Minibinder variants against a Paenibacillus peptidase A2 domain-containing protein

The target is a peptidase A2 domain-containing protein from Paenibacillus.

Target sequence: MKIAYDGQLLTTDISVCYQGRTLQIKDIIIDTGSSRTVFSPDVLEEIGVTYENGDPVYEAYGVGGTVPFYTKVMDQIEIDALRIENVEIDVGILPKSHKGLLGLDILKTYGFTVDMEKLELRRPSATTSPT

Starting binder sequence: SSEEEKREKEIREFLDGGAKRAIKYVLKILKNNDKISEEIKEVIQEYLEIVEEMENEEVLKDIAVFLFMEFSEVYFEGEVEGFLKELKERIRRR

Folding the sequences together gives this model.
């Protein structure tokens, strides 16, 4: 699939589904430096994602010390033609009002290749590509 | 100390332009914590409503930095009443 370069970051669009509601989120950062896939809480509120008692809470170390994140299970995430069901993601505040990070938890697990020259996100497929 | 000053500066840059959003995010997590009495949840709800109407970005940023620095002790250790007293004072300085 084609990805974008905005002069600083590689980005892609991701669709998420939660309890029967679907949202396409634009400009998700492709971040090989993040172990977790993270979405901004104000973006996910559009489809009813909120913190609920019992959701796992983490503090991630990095910029500014500890930053609180919580974990939700999405019914589905769609990245181009890939549909991932019952997928764990984190929710948390991101710098510069970024909408999300696509991390190694998905990129590595599903064998994505980032082609920097062609600006493409690819993975092994069991089906032939249409031409 | 230079290490704590560096951490505070990093949090301030992290939160630049997003302090109100960060405050609301943290307060909503705390409000839904089962270690908190219904009386305290009502106080947190009142503070959420006040923060929504605040416009002073420097005051909002100071509050957001405080919330991030104190989150672990409040959420995991249950040190809520001292936290709310300090939060109330910071909001009153708006």
């Amino acid at each position: 699939m084609k990805i974008a370069y905005d002069g600083q970051l590689l980005t892609t669009d991701i669709s998420v589904c939660y309890q029967g509601r679907t949202l396409q989120i634009k400009d998700i950062i492709i971040d090989t430096g993040s172990s977790r896939t993270v979405f901004s809480p104000d973006v996910l509120e559009e489809i009813g994602v909120t913190y609920e008692n019992g959701d796992p809470v983490y503090e991630a170390y990095g910029v500014g010390g500890t930053v609180p994140f919580y974990t939700k299970v999405m019914d589905q995430i769609e990245i181009d033609a890939l549909r991932i069901e019952n997928v764990e993601i984190d929710v948390g505040i991101l710098p510069k009002s970024h909408k999300g990070l696509l991390g190694l938890d998905i990129l590595k697990t599903y064998g994505f290749t980032v082609d920097m020259e062609k600006l493409e996100l690819r993975r092994p497929s069991a089906t032939t590509s249409p031409t | 100390s230079s290490e704590e000053e560096k951490r505070e500066k990093e949090i301030r840059e992290f939160l630049d332009g997003g302090a109100k959003r960060a405050i609301k995010y943290v307060l909503k997590i705390l409000k839904n914590n089962d270690k908190i009495s219904e009386e305290i949840k009502e106080v947190i709800q009142e503070y959420l409503e006040i923060v929504e109407e605040m416009e002073n970005e420097e005051v909002l940023k100071d509050i957001a930095v405080f919330l991030f620095m104190e989150f672990s002790e409040v959420y995991f250790e249950g040190e809520v009443e001292g936290f709310l007293k300090e939060l109330k004072e910071r909001i009153r300085r708006r």

All structures and effects here come from comparing computed models, and none is measured.

The first variant changes the binder's arginine 7 to asparagine (helix 1), arginine 21 to valine (helix 2) and serine 72 to asparagine (helix 4). Arg21 lies against target Asp42 and Ile93 and hydrogen-bonds to Ser97 and the Leu94 backbone, while Arg7 and Ser72 only graze target Thr66 and Glu59, respectively. Computed binding is about the same, so the starting sequence remains the working design. Val21 keeps only the Asp42 contact, but Asn7 meets target Gly64 and Asn72 hydrogen-bonds to Glu59 and Thr66, so gains may offset losses.

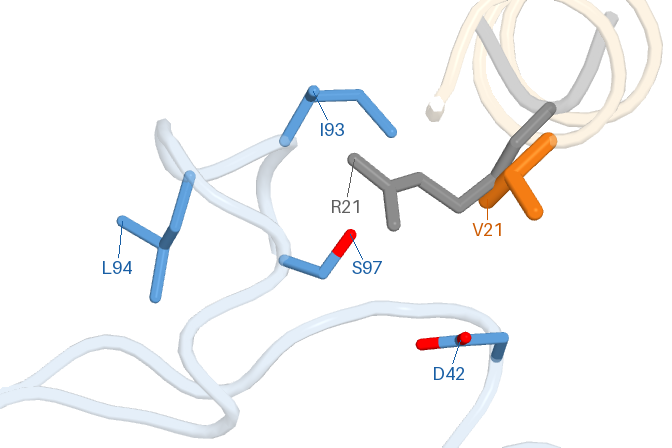
Arginine 21 to valine, with the old side chain gray, the new one orange, and target Asp42, Ile93, Leu94 and Ser97 blue. Dashes in these pictures mark polar contacts in a single prediction; the discussion ignores those that don't recur across predictions.

Glutamate 10 to arginine reverses the charge of a helix 1 residue that brushes target Gly64. The mutation is predicted to be harmless, and is not kept. Arg10 rests more fully on Gly64, but a contact with this loop glycine apparently adds little.

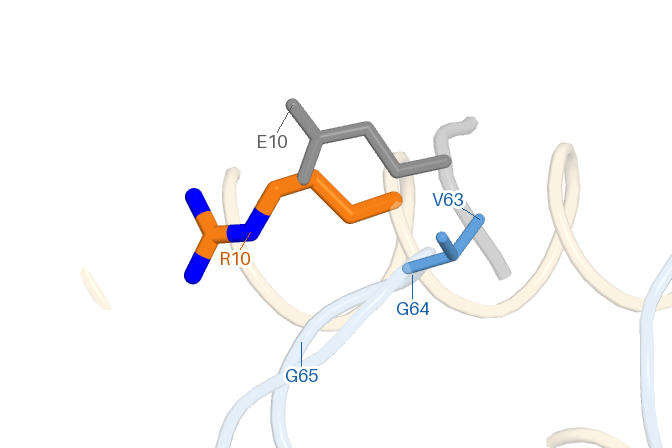
Glutamate 10 to arginine, beside target Val63, Gly64 and Gly65.

In the loop after helix 2, asparagine 33 to threonine replaces a residue in faint contact with target Asn53. Computed binding goes up, and this becomes the working design. Thr33 sits against target Tyr51, and binder Asn32 gains a backbone-to-backbone hydrogen bond with Asn53. The branched threonine may both suit the aromatic ring and settle the loop against the target.

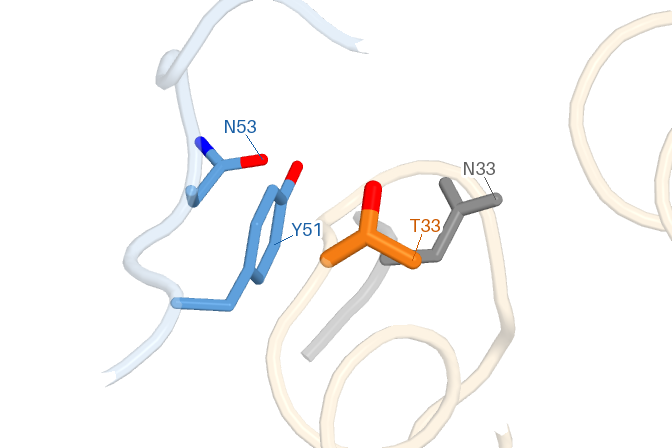
Asparagine 33 to threonine, with target Tyr51 and Asn53.

Glutamate 10 to arginine is next made with Thr33 in place, where Glu10 skims target Gly64 and Gly65. Predicted binding holds level, and the working design keeps Glu10. The arginine only just reaches Gly64 and finds no charged partner.

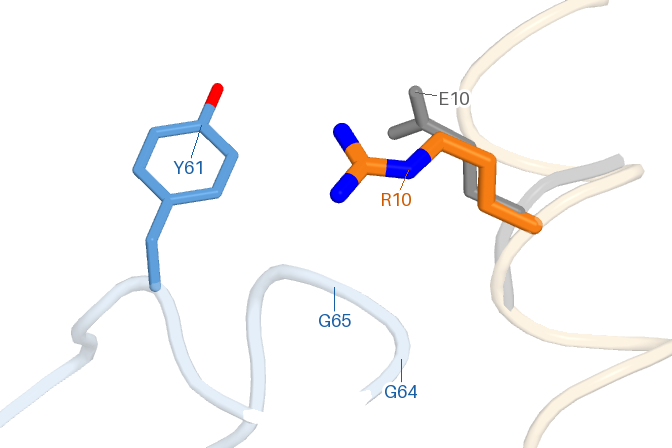
Glutamate 10 to arginine, near target Tyr61, Gly64 and Gly65.

Glutamate 10 to asparagine puts a shorter, neutral side chain by the same target glycines. This variant matches the working design in silico and is set aside. Asn10 lightly touches target Val63 and Gly64, and the charge at this peripheral position seems unimportant.

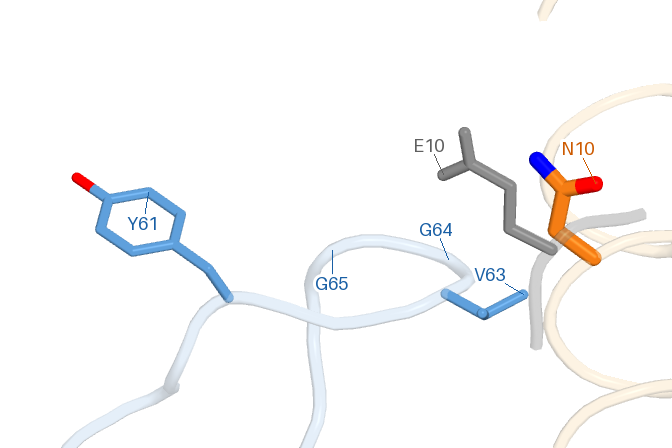
Glutamate 10 to asparagine, near target Tyr61, Val63, Gly64 and Gly65.

Aspartate 34 to glutamate lengthens a binder loop residue that hydrogen-bonds to target Asn53 through both backbone and side chain. Computed binding is essentially unchanged, and Asp34 stays. Glu34 makes the same interactions, so the site appears to accommodate the extra methylene without profiting from it.

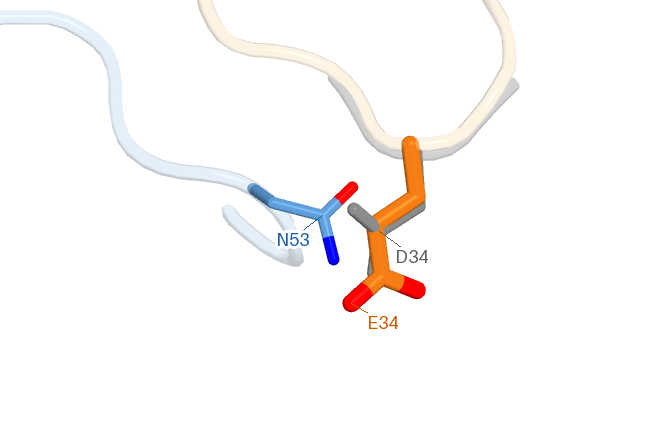
Aspartate 34 to glutamate, with target Asn53.

Another variant combines phenylalanine 14 to tryptophan, arginine 21 to glycine and aspartate 34 to lysine. Phe14, on helix 1, covers target Gly64, Val67, Ile93, Leu94 and Pro95; Arg21 contacts target Asp42, Ile93 and Ser97; and Asp34 holds Asn53. The variant is predicted to bind more weakly and is dropped. Trp14 covers much the same patch, but Gly21 hardly reaches Ile93, Lys34 loses the side-chain hydrogen bond, and binder Thr33 leaves target Tyr51. These losses, or glycine's tendency to loosen a helix, could be responsible, though no single mutation can be blamed.

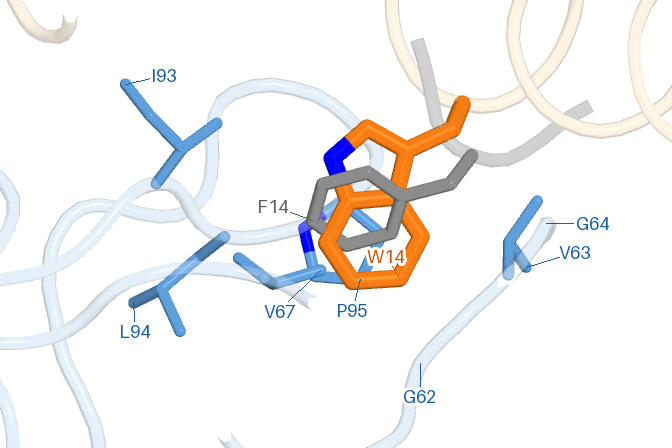
Phenylalanine 14 to tryptophan, among target Val63, Val67, Ile93, Leu94 and Pro95.

Isoleucine 29 to tyrosine on helix 2 comes together with phenylalanine 68 to methionine and phenylalanine 76 to leucine on helix 4. On the target, Ile29 touches Tyr51 and Tyr70, Phe68 touches Val67, Pro68 and Ile93, and Phe76 touches Val57. Computed binding goes down sharply, and none of the mutations is kept. The binder shifts position, with Tyr29 on target Tyr51 and Pro68, Met68 on Gly64 and Val67, and Leu76 only grazing Glu59. Adding bulk in one place while removing rings elsewhere probably spoils the fit of the hydrophobic face.

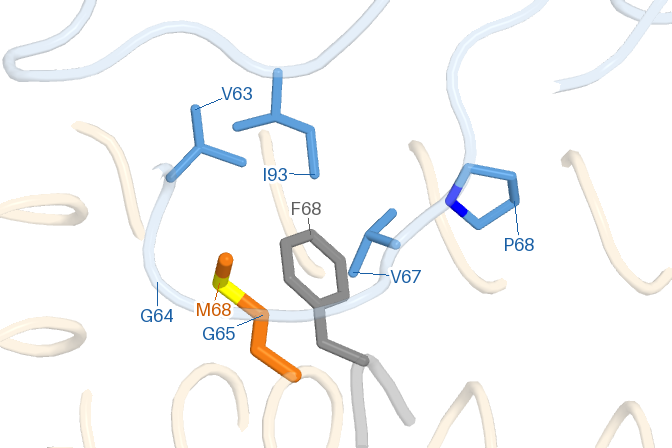
Phenylalanine 68 to methionine, with target Gly64, Val67, Pro68 and Ile93.

Tyrosine 25 to phenylalanine removes a hydroxyl from helix 2. The Tyr25 ring nestles among target Pro41, Pro68, Tyr70, Gly92 and Ile93, and the residue hydrogen-bonds to the backbone of Pro68 and Val91. The mutation is predicted to improve binding and joins the working design. Phe25 gives up those bonds but keeps the ring contacts and adds one with Val91, while binder Arg7 bonds to the target's Thr66 backbone and binder Ala22 meets Ile93. In this largely nonpolar pocket, the hydrogen bonds may not have repaid the cost of burying a hydroxyl.

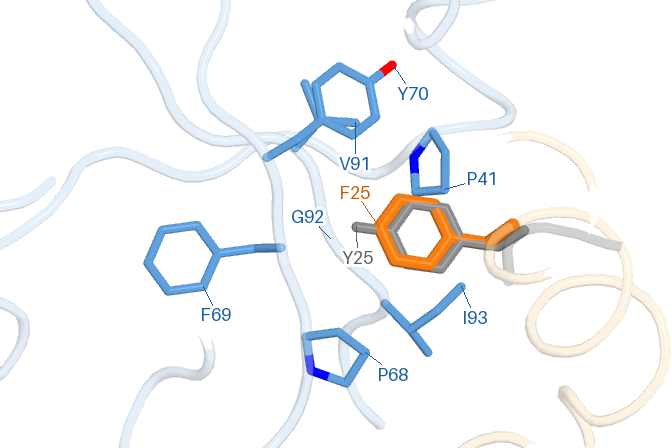
Tyrosine 25 to phenylalanine, among target Pro41, Pro68, Tyr70, Val91, Gly92 and Ile93.

On the Phe25 background, glutamate 10 to arginine again replaces a residue at the fringe of target Gly64. The change is neutral in silico and is not carried forward. Arg10 makes only glancing contact with target Val63 and Gly64, probably too little to matter.

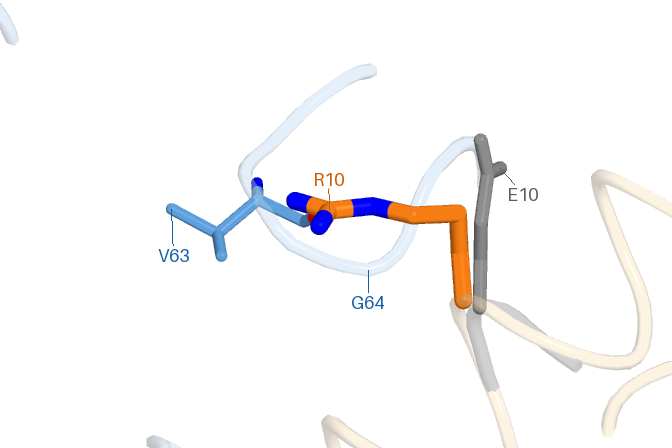
Glutamate 10 to arginine, beside target Val63 and Gly64.

The next variant makes threonine 33 to serine, with phenylalanine 71 to arginine and tyrosine 75 to leucine on helix 4. Thr33 leans on target Tyr51, Phe71 spans target Val57, Glu59 and Pro68, and Tyr75 touches Val57 and hydrogen-bonds to Tyr51. It underperforms in silico by a wide margin and is discarded. Arg71 forms a salt bridge with Glu59 and hydrogen bonds with target Thr66, but leaves Val57, and both Ser33 and Leu75 lose hold of Tyr51. The new polar interactions seem unable to replace the lost fit around Tyr51 and Val57.

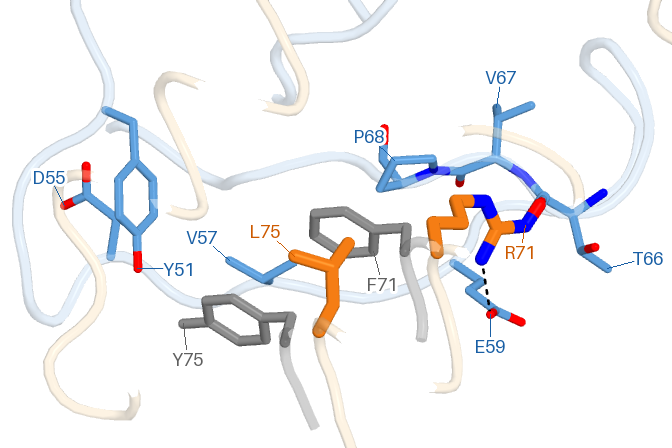
Phenylalanine 71 to arginine and tyrosine 75 to leucine, with target Tyr51, Val57, Glu59, Thr66 and Pro68.

Arginine 21 to leucine, phenylalanine 25 to valine and phenylalanine 71 to tryptophan are made together. Arg21 has a salt bridge to target Asp42 and a hydrogen bond to Ser97, Phe25 fills its pocket, and Phe71 lies across target Val57, Glu59 and Pro68. The set is predicted to impair binding severely, so the working design stands. Leu21 makes no polar bonds, and Val25 reaches only target Pro41, whereas Trp71 keeps the old contacts and adds target Val67 and a bond to the Thr66 backbone. The emptied pocket is a plausible cause, although this variant does not isolate it.

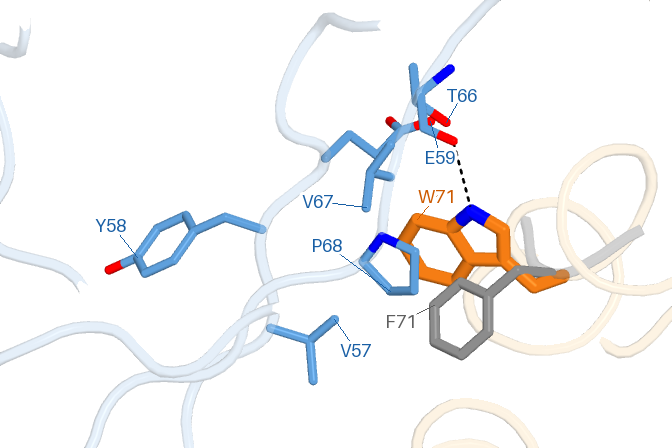
Phenylalanine 71 to tryptophan, with target Val57, Glu59, Thr66, Val67 and Pro68.

Glutamate 10 to arginine is then combined with isoleucine 11 to leucine on helix 1 and isoleucine 23 to alanine on helix 2. Glu10 and Ile11 only brush target Gly64, and Ile23 has no consistent contact with the target. This variant is predicted to bind more tightly, and all three mutations enter the working design. Arg10 skims target Tyr61 and Val63 through Gly65, Leu11 skims Gly64 and Val67, and Ala23 still has no stable partner there. These contacts do not explain the gain. Arg10 alone is neutral on earlier backgrounds, which hints at the other mutations or the combination.

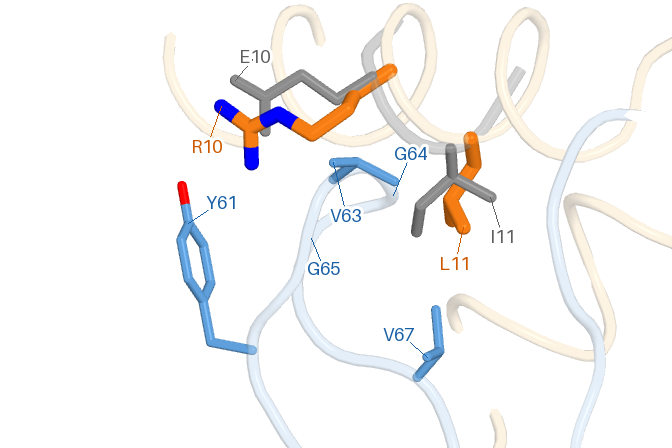
Glutamate 10 to arginine and isoleucine 11 to leucine, near target Tyr61, Val63, Gly64, Gly65 and Val67.

Phenylalanine 71 to tyrosine adds a hydroxyl to the ring lying over target Val57, Glu59 and Pro68. Computed binding goes down, and Phe71 is retained. Tyr71 hydrogen-bonds to Glu59 but no longer touches Val57; elsewhere, binder Phe14 loses target Val63 and binder Thr33 loses target Tyr51. Satisfying the hydroxyl may pull the ring away from its nonpolar seat.

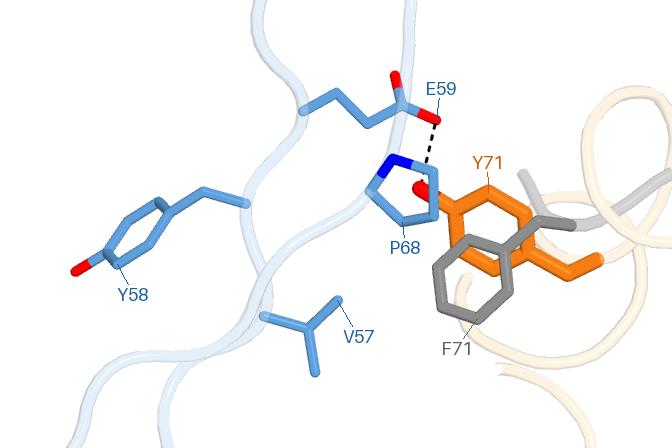
Phenylalanine 71 to tyrosine, with target Val57, Tyr58, Glu59 and Pro68.

Phenylalanine 14 to tyrosine makes the same chemical change on helix 1, where the ring contacts target Val63, Gly64, Ile93, Leu94 and Pro95. It is predicted to be harmless, with no clear benefit, so Phe14 stays. Tyr14 keeps those contacts, adds target Val67 and hydrogen-bonds to the Ile93 backbone. This site seems to have room for a hydroxyl, whose new bond may just balance the loss of its water partners.

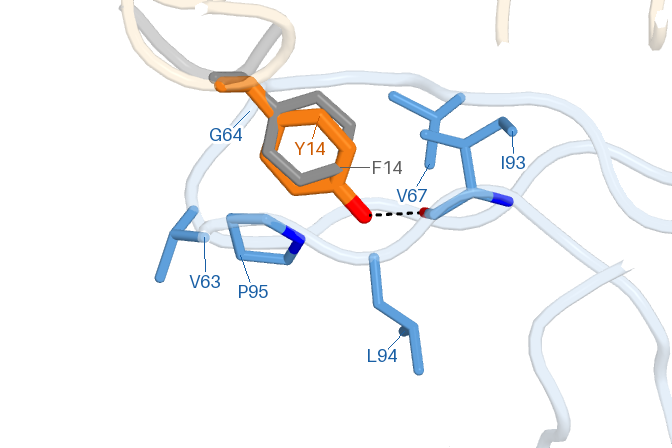
Phenylalanine 14 to tyrosine, among target Val63, Gly64, Val67, Ile93, Leu94 and Pro95.

Phenylalanine 25 to glutamate puts an acidic side chain in place of the ring enclosed by target Pro41, Pro68, Tyr70, Val91, Gly92 and Ile93. The mutation is predicted to be very harmful and is rejected. Glu25 touches only Pro41 and Ile93, and the contacts of helix 1 rearrange. A carboxylate probably both underfills the pocket and is costly to bury without a positive partner.

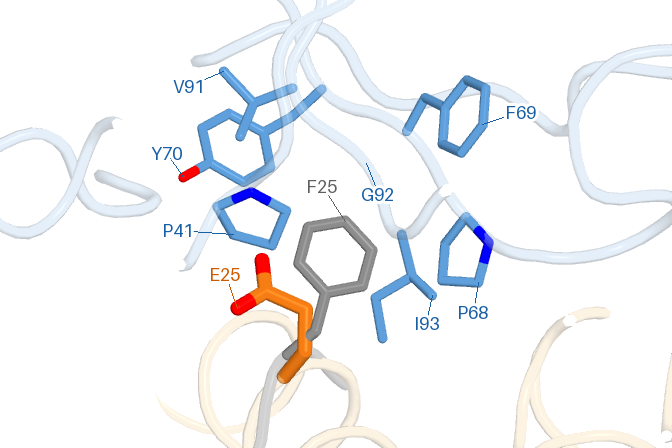
Phenylalanine 25 to glutamate, among target Pro41, Pro68, Tyr70, Val91, Gly92 and Ile93.

Arginine 21 to lysine alters the helix 2 residue that pairs with target Asp42, rests on Ile93 and hydrogen-bonds to Ser97. Computed binding stays about where it was, and Arg21 remains. Lys21 preserves the salt bridge and the Ile93 contact but not the bond to Ser97, which suggests that this bond is dispensable.

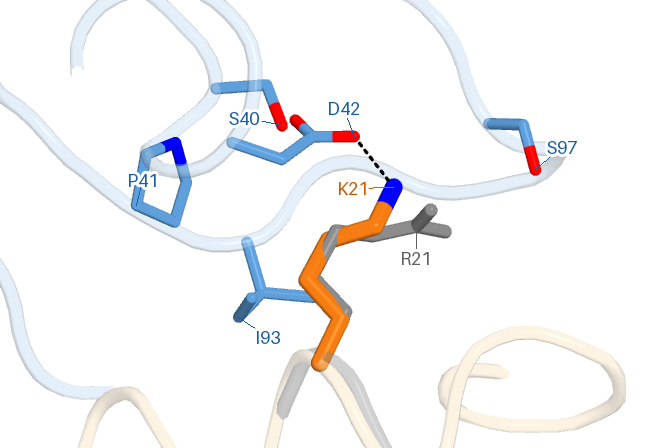
Arginine 21 to lysine, with target Asp42, Ile93 and Ser97.

The best design overall carries asparagine 33 to threonine, tyrosine 25 to phenylalanine, and the jointly introduced glutamate 10 to arginine, isoleucine 11 to leucine and isoleucine 23 to alanine. It far outperforms the starting design in silico, and its interface is modelled with confidence.

Final binder sequence: SSEEEKREKRLREFLDGGAKRAAKFVLKILKNTDKISEEIKEVIQEYLEIVEEMENEEVLKDIAVFLFMEFSEVYFEGEVEGFLKELKERIRRR

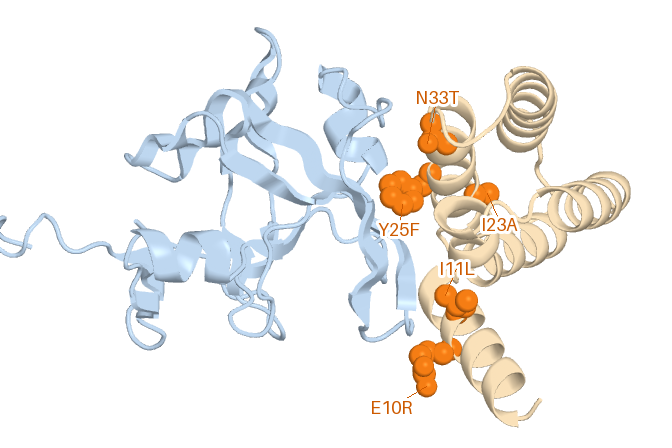
The final complex, with the target pale blue, the binder pale orange and the side chains that differ from the start as orange spheres.

The predictions favor a binder that lays aromatic rings on the target's nonpolar patches. The clearest preference is for phenylalanine at binder position 25, in the pocket formed by target Pro41, Pro68, Tyr70 and Val91 through Ile93; tyrosine does less well there and glutamate far worse. Position 71 also prefers phenylalanine to tyrosine, over target Val57 and Pro68, while position 14 accepts either ring beside target Ile93 through Pro95. Binder Ile29, Phe68, Tyr75 and Phe76 complete this face and look worth keeping, although they are changed only in combinations.

Around that core, the models favor threonine at binder position 33 against target Tyr51. They accept either acidic residue at 34 for bonding to target Asn53, and either arginine or lysine at 21 opposite target Asp42, while position 10 tolerates negative, neutral and positive side chains. They disfavor burying an acid at 25, replacing several interface rings at once, and giving up nonpolar contact with target Val57 for a polar bond to Glu59.